# Fitting a helical minibinder to a PadR family regulator

The starting design was a 76-residue minibinder that laid its first helix across a PadR family transcriptional regulator from Actinomycetes, with a little support from its second helix. Nothing was measured here: every structure and outcome comes from computational prediction.

The target, possibly one domain of the full protein: MEPDAVHLVGQLRRGALEPCVLAVIAQQPTYGLDLARTLSELGLLESEGTLYPLLSRLRKRNLVTTAWQESPSGPPRRYYHITPAGKTGLATFTQEWGRFRQAVDLVIGDHA

The starting binder: SEEELLDVISYYLEEYYDLLTDFEDAVEEAEENGDGGGETVAELRARFEREAAEIFRKAAEMYREIKLRDALEELQ

Predicted structure:
């Protein structure tokens, strides 16, 4: 991938990361390590140093809540659950993203 | 186990970033108000640094304990 394209994709990824995090959490409660694996496998996360501050801010904004689950060996895991406010925010983003994506695809997405 | 070591890292990273975002919010509030009854920015930074060091020390201790336990199990 060309350096310019990498920078542009990075900007898009940063803009979409929060709703993607909310969407993964909304499918089922999950913990930070599992969330990082999922997002990295999808190419949505380059560094855990981006994810953990975002999770902290989502919790402070009441878009998610957390619960500790004891582990048989090792420290407990913090599980994230989406809140009604988080669901509302995700739904709003999803609608606006759909409009944006359709417009972009109309102009550039069919050039094969 | 490797999974347990990753759990330790993840647990203490979450603690650290909660501490960091709390510190950043406190600094912003202190700078905006200027006259609060709370800590100065210098005092906030010193406390953050002490608490962060404690988090990393605990992480290293737990990581070492898991490595030692795993090594002892391999001798059996």
């Amino acid at each position: 991938m060309e350096p310019d394209a990498v920078h542009l994709v990075g900007q898009l990824r940063r803009g979409a990361l929060e709703p993607c995090v909310l969407a993964v959490i909304a499918q089922q409660p999950t913990y930070g390590l599992d969330l990082a694996r999922t997002l990295s496998e999808l190419g949505l996360l380059e560094s855990e140093g981006t994810l953990y501050p975002l999770l902290s801010r989502l919790r402070k904004r009441n878009l998610v809540t957390t619960a500790w689950q004891e582990s048989p060996s090792g420290p407990p895991r913090r599980y994230y659950h989406i809140t009604p406010a988080g669901k509302t925010g995700l739904a709003t983003f999803t609608q606006e993203w759909g409009r944006f994506r359709q417009a972009v695809d109309l102009v550039i997405g069919d050039h094969a | 186990s490797e999974e347990e070591l990753l759990d330790v890292i993840s647990y203490y990273l979450e603690e650290y970033y909660d501490l960091l975002t709390d510190f950043e919010d406190a600094v912003e509030e202190a700078e905006e108000n200027g006259d609060g009854g709370g800590e100065t920015v210098a005092e906030l930074r010193a406390r953050f640094e002490r608490e962060a060091a404690e988090i990393f020390r605990k992480a290293a201790e737990m990581y070492r304990e898991i490595k030692l336990r795993d090594a002892l199990e391999e001798l059996q």

The early turns of the binder's first helix rested against a target loop running from S73 to P76. Its middle covered the target's Y52 and P53, and its acidic later turns faced a basic patch around the target's R59, K60 and R78. Each round mutated the baseline, meaning the best design up to that point.

## The basic patch

Round 1 tried D25->Y, replacing a binder aspartate that formed a salt bridge with the target's K60. The variant scored far below the baseline. It could not be placed on the target with confidence, perhaps because a bulky, neutral ring is a poor substitute for a carboxylate beside lysine.

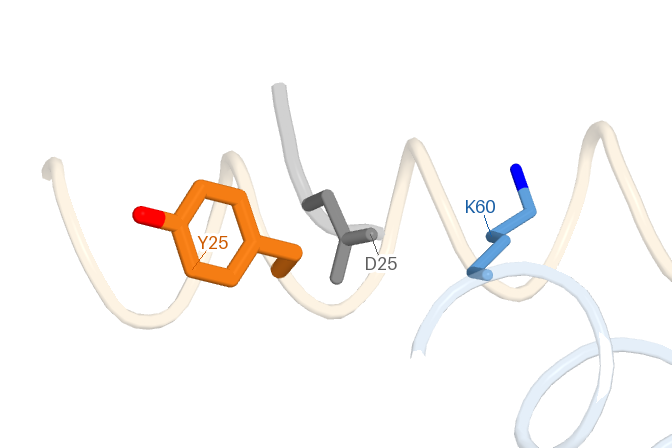
D25->Y beside the target's K60, with the old side chain in gray, the new one in orange and target residues in blue. Throughout, dashed lines are the polar contacts of just the one model drawn; the text goes by what most predictions agree on, which may be fewer bonds.

In round 2, D18->S changed an aspartate that hydrogen-bonded to the target's S56 and formed salt bridges with its R59 and R78. The modelled interaction got much weaker. Serine managed only a hydrogen bond to R59, while the binder's E15 paired with R78. That apparently could not replace a charge seated between the arginines.

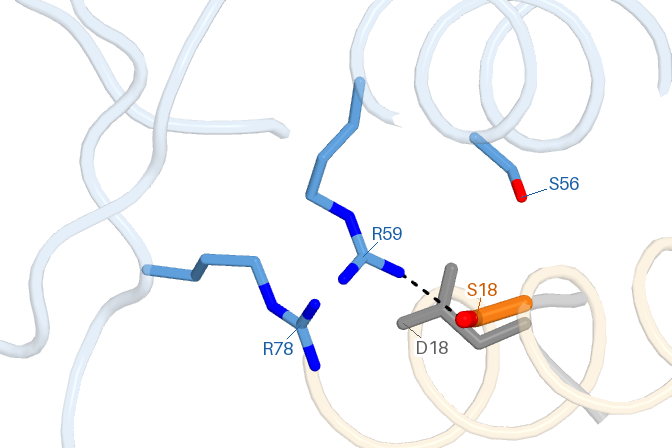
D18->S with the target's S56, R59 and R78.

Round 3 returned to the aspartate paired with the target's K60, this time with D25->L. The mutation was predicted to be strongly deleterious. Leucine found no lasting partner, and the binder's T21 lost its hydrogen bonds to K60. Tyrosine and leucine differ in shape, so the missing charge was the likely common cause.

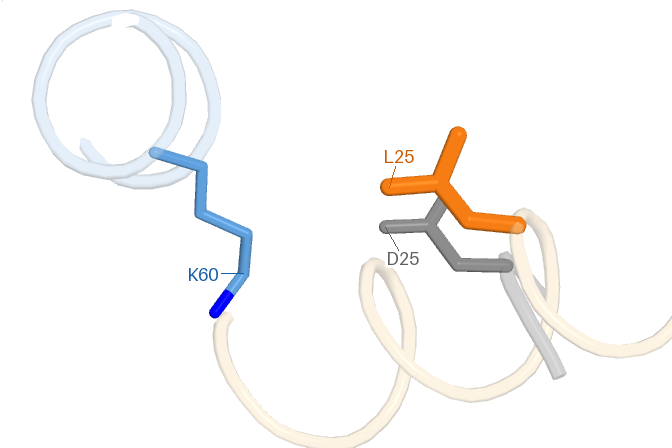
D25->L next to the target's K60.

## The middle of the helix and its flanks

Round 4 combined E4->D, E14->S and Y17->A. On the target, S73 had been the partner of binder E4, while Y52, R78 and Y80 surrounded binder E14, and Y52 and P53 supported binder Y17. The combination scored above the baseline and replaced it.

D4 kept the hydrogen bond to S73, and A17 still lay against Y52 and P53. S14 stayed on Y52, let go of Y80 and traded a salt bridge to R78 for a hydrogen bond. Smaller side chains may have let the helix settle more comfortably, though no single mutation can take the credit.

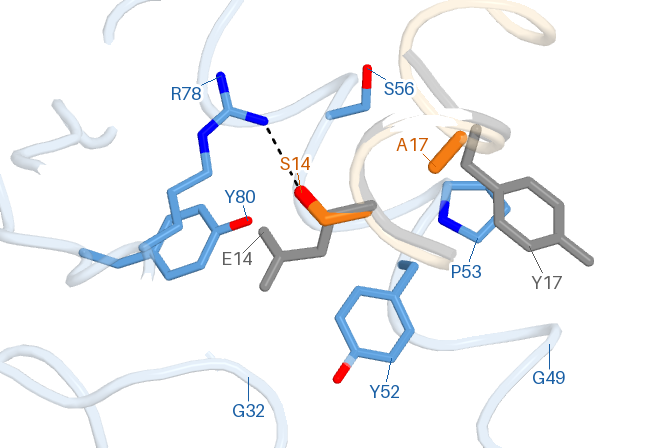
E14->S and Y17->A near the target's Y52, P53, R78 and Y80.

Round 5 made T21->Y, where the binder's threonine nestled against the target's S56, R57 and K60, hydrogen-bonding to S56 and K60. This was expected to hurt badly. No reliable arrangement of the complex emerged, which suggests too little room for an aromatic ring.

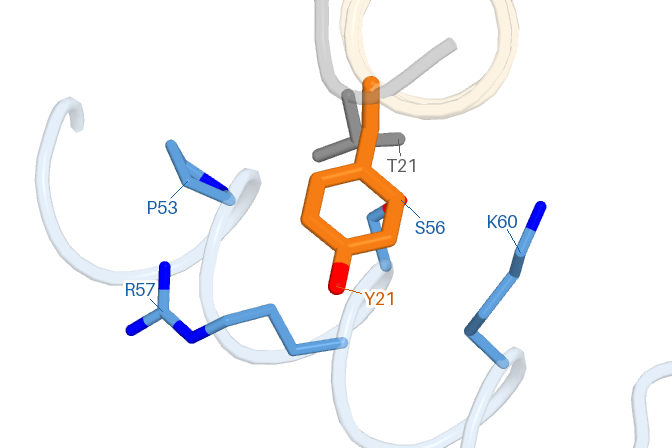
T21->Y among the target's P53, S56, R57 and K60.

L6->V, Y11->I and D18->Y came together in round 6. The leucine had touched the target's L33, the tyrosine its W68, P75 and P76, and the aspartate its S56, R59 and R78. The design scored far below the baseline, and its position on the target was uncertain. Given round 2, losing D18 is a plausible cause, but the other mutations may have contributed.

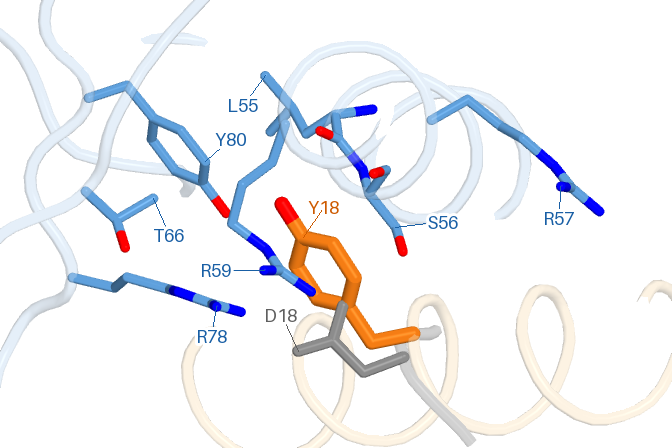
D18->Y laid onto the earlier design's pose, near the target's S56, R59 and R78.

Round 7 introduced L13->K at a binder leucine that leaned on the target's Y52. The modelled interaction became far weaker, with no dependable binding mode. Leucine probably gave the ring a nonpolar cover, in a spot where lysine's charge would be costly to shield from water.

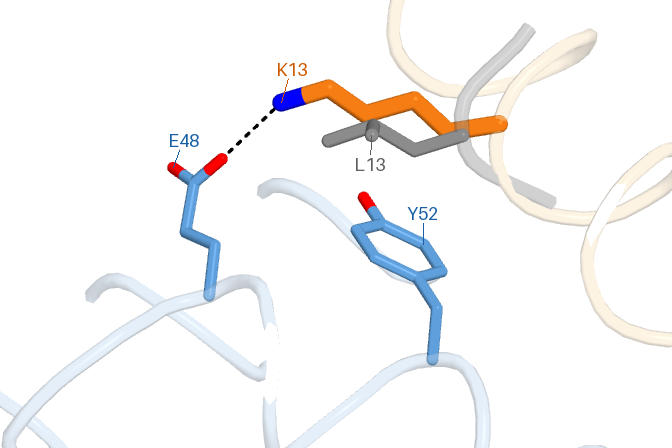
L13->K with the target's E48 and Y52.

Round 8 tested A17->I, D25->E and R69->T. In the baseline, the alanine sat on the target's Y52 and P53, the aspartate paired with its R57 and K60, and the arginine, on the binder's second helix, grazed its S73. The set was predicted to be highly deleterious and gave no trustworthy complex. Branched isoleucine may have crowded the surface, or the longer glutamate may have misplaced its charge, but these effects cannot be separated.

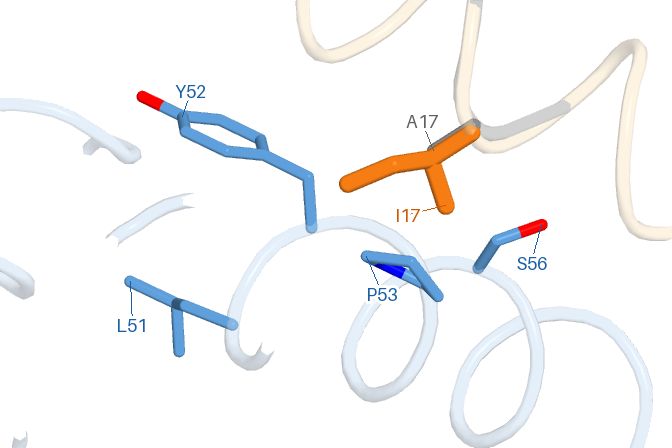
A17->I laid onto the earlier design's pose, beside the target's Y52, P53 and S56.

## The proline loop and nearby backbone

In round 9, Y11->V replaced the binder ring resting on the target's W68, P75 and P76. The modelled interaction got stronger, and this became the baseline. Valine still touched W68 and P76, while the binder's D4 and I66 now met the target's P75 and the binder's D7 pressed against the target's R77. Removing the ring may have let the binder fit more closely around the loop.

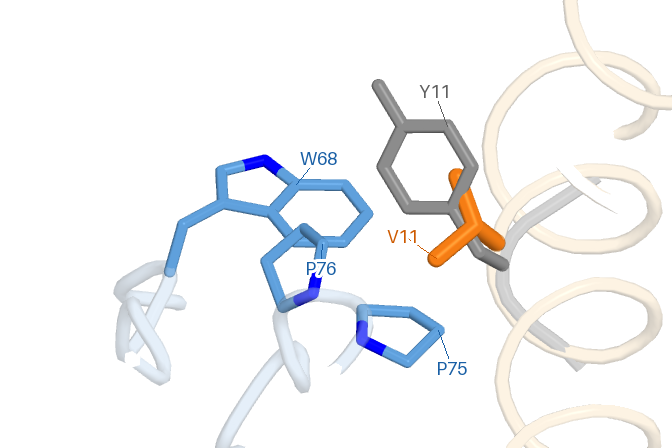
Y11->V against the target's W68, P75 and P76.

Round 10 made S10->D at a binder serine that hydrogen-bonded to the target's Y52. It was predicted to be beneficial and was carried forward. Aspartate kept that bond, added one to the backbone of the target's L33, and tucked against both residues. A carboxylate is a good acceptor for a backbone NH, which probably outweighed the contacts lost between the binder's E3, L6 and S14 and the target's R37, L33 and Y52, respectively.

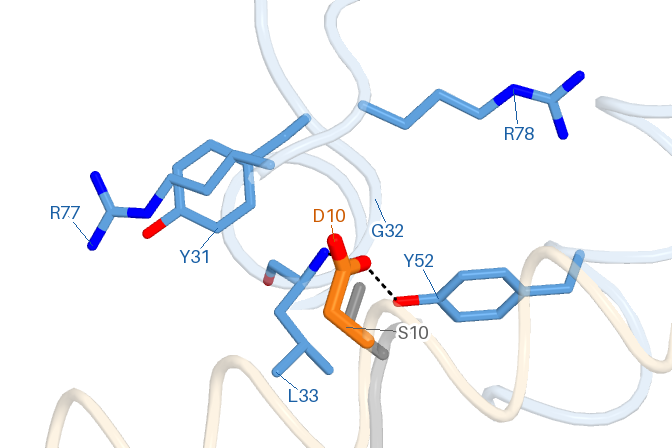
S10->D with the target's Y31, G32, L33 and Y52.

## Both ends of the interface

Round 11 tried T21->V on the binder threonine that touched the target's S56 and R57 and hydrogen-bonded to its S56 and K60. The variant scored about level with the baseline, which stayed in place. Valine gave up the hydrogen bonds but fitted against the target's P53, S56 and R57. Taken with round 5, this suggests that size mattered more here than the hydroxyl.

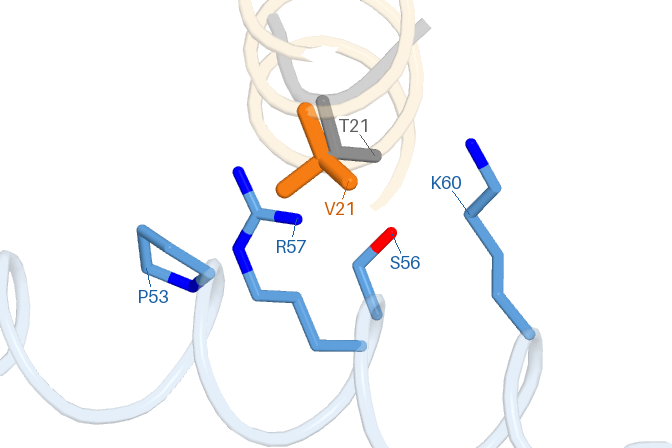
T21->V among the target's P53, S56, R57 and K60.

E3->Q, in round 12, altered a binder glutamate that formed a salt bridge with the target's R77. The mutation was predicted to be neutral and was not kept. Glutamine only brushed the target's Y31 and R77, and the binder's T21 picked up a contact with the target's P53. A salt bridge so near the helix tip may have been too exposed to contribute much.

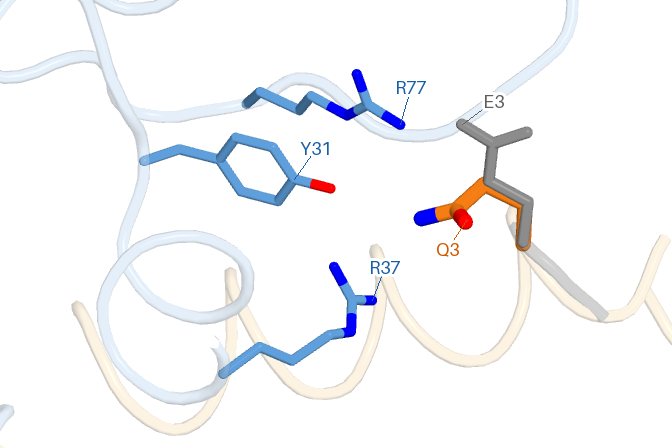
E3->Q near the target's Y31, R37 and R77.

Round 13 applied V11->R to the valine lying on the target's W68 and P76. The modelled interaction hardly changed, so valine stayed. Arginine touched only W68. The binder's D4 shifted from the target's P75 to its S73, binder I66 also left P75, and binder L6 regained the target's L33. A flexible chain may adapt here more easily than the original rigid ring.

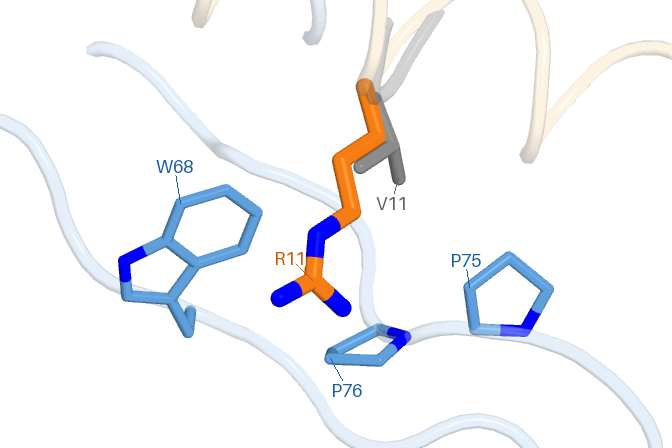
V11->R with the target's W68, P75 and P76.

Round 14 grouped D4->N, A17->Y and E24->Y. The aspartate had touched the target's P75, the alanine had sat on its Y52 and P53, and the glutamate had paired with its R57. Together, the mutations were expected to hurt.

N4 and Y17 kept those contacts and added backbone hydrogen bonds with the target's S73 and S56, respectively, but Y24 had no stable partner. The binder's S14 and E15 gained contacts, while its T21 lost its bonds to the target's K60 and its M62 left P75. The lost charge or the restored bulk could be responsible.

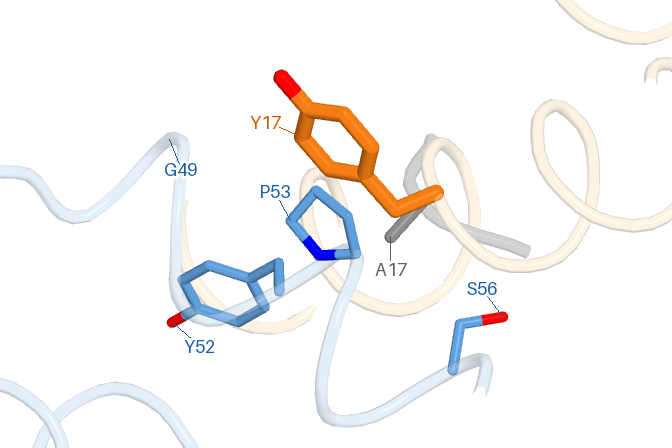
A17->Y beside the target's G49, Y52, P53 and S56.

In round 15, D25->K reversed the charge of the aspartate bridging the target's R57 and K60. It scored below the baseline. The new lysine made no consistent contact, and the binder's T21 and E24 both lost touch with R57, although a backbone hydrogen bond to K60 passed from the binder's T21 to its D18. This again suggests that the basic patch favored an acid here.

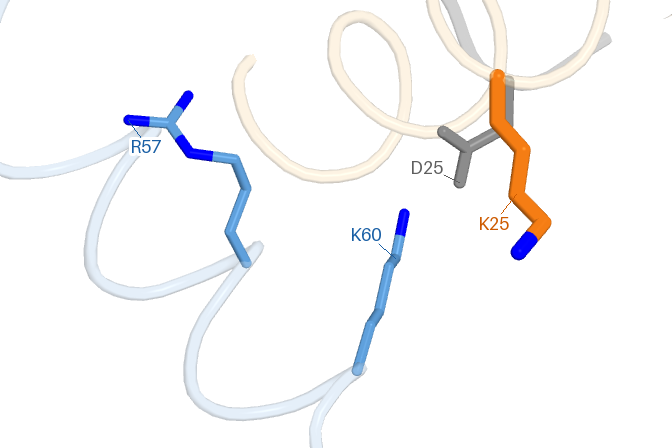
D25->K facing the target's R57 and K60.

Round 16 brought D22->W, I66->F and R69->F. The aspartate had paired with the target's K60, while on the second helix the isoleucine had touched the target's P75 and the arginine had hydrogen-bonded to the backbone of its S73. The modelled interaction got much weaker, and the binder's placement became unreliable. Lost polar contacts and added bulk are both possible causes.

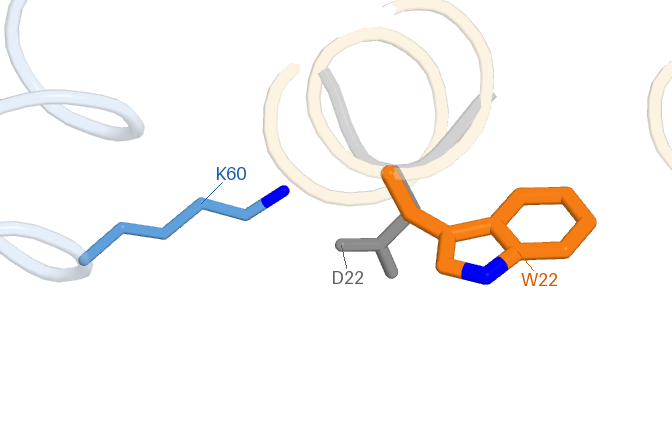
D22->W laid onto the earlier design's pose, beside the target's K60.

## The whole interface

The best design came from round 10. It carried E4->D, S10->D, Y11->V, E14->S and Y17->A, scored far above the start and had a confidently predicted interface.

Its sequence: SEEDLLDVIDVYLSEYADLLTDFEDAVEEAEENGDGGGETVAELRARFEREAAEIFRKAAEMYREIKLRDALEELQ

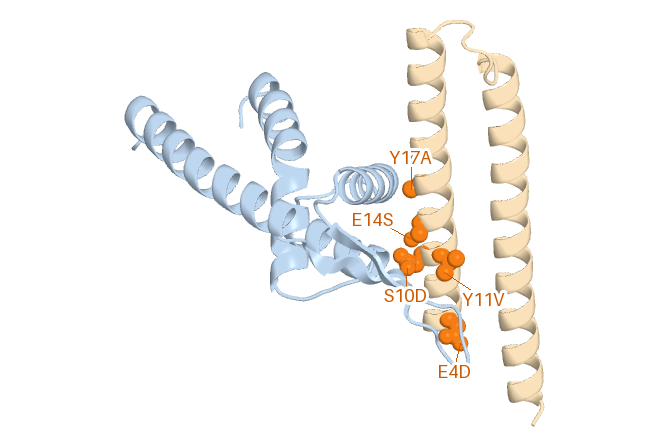
The final complex, with the target in pale blue, the binder in pale orange and side chains that differ from the start as orange spheres.

The predictions favor a helix that presents acids to the target's R57, R59, K60 and R78. Binder D18 and D25 have the clearest support, while D7, D22 and E24 form salt bridges that were never tested alone. Around the target's Y52, the predictions favor a nonpolar L13 on the binder and an aspartate at position 10 that can reach the backbone of the target's L33.

Elsewhere on the binder, they favor compact threonine or valine at 21, and valine or arginine over tyrosine at 11. Small residues at 14 and 17 also look suitable, though that evidence comes from combined mutations, and the charge at 3 appears optional. The changes to avoid, by these predictions, are removing the acid at 18 or 25, putting lysine at 13 and placing a large ring at 21.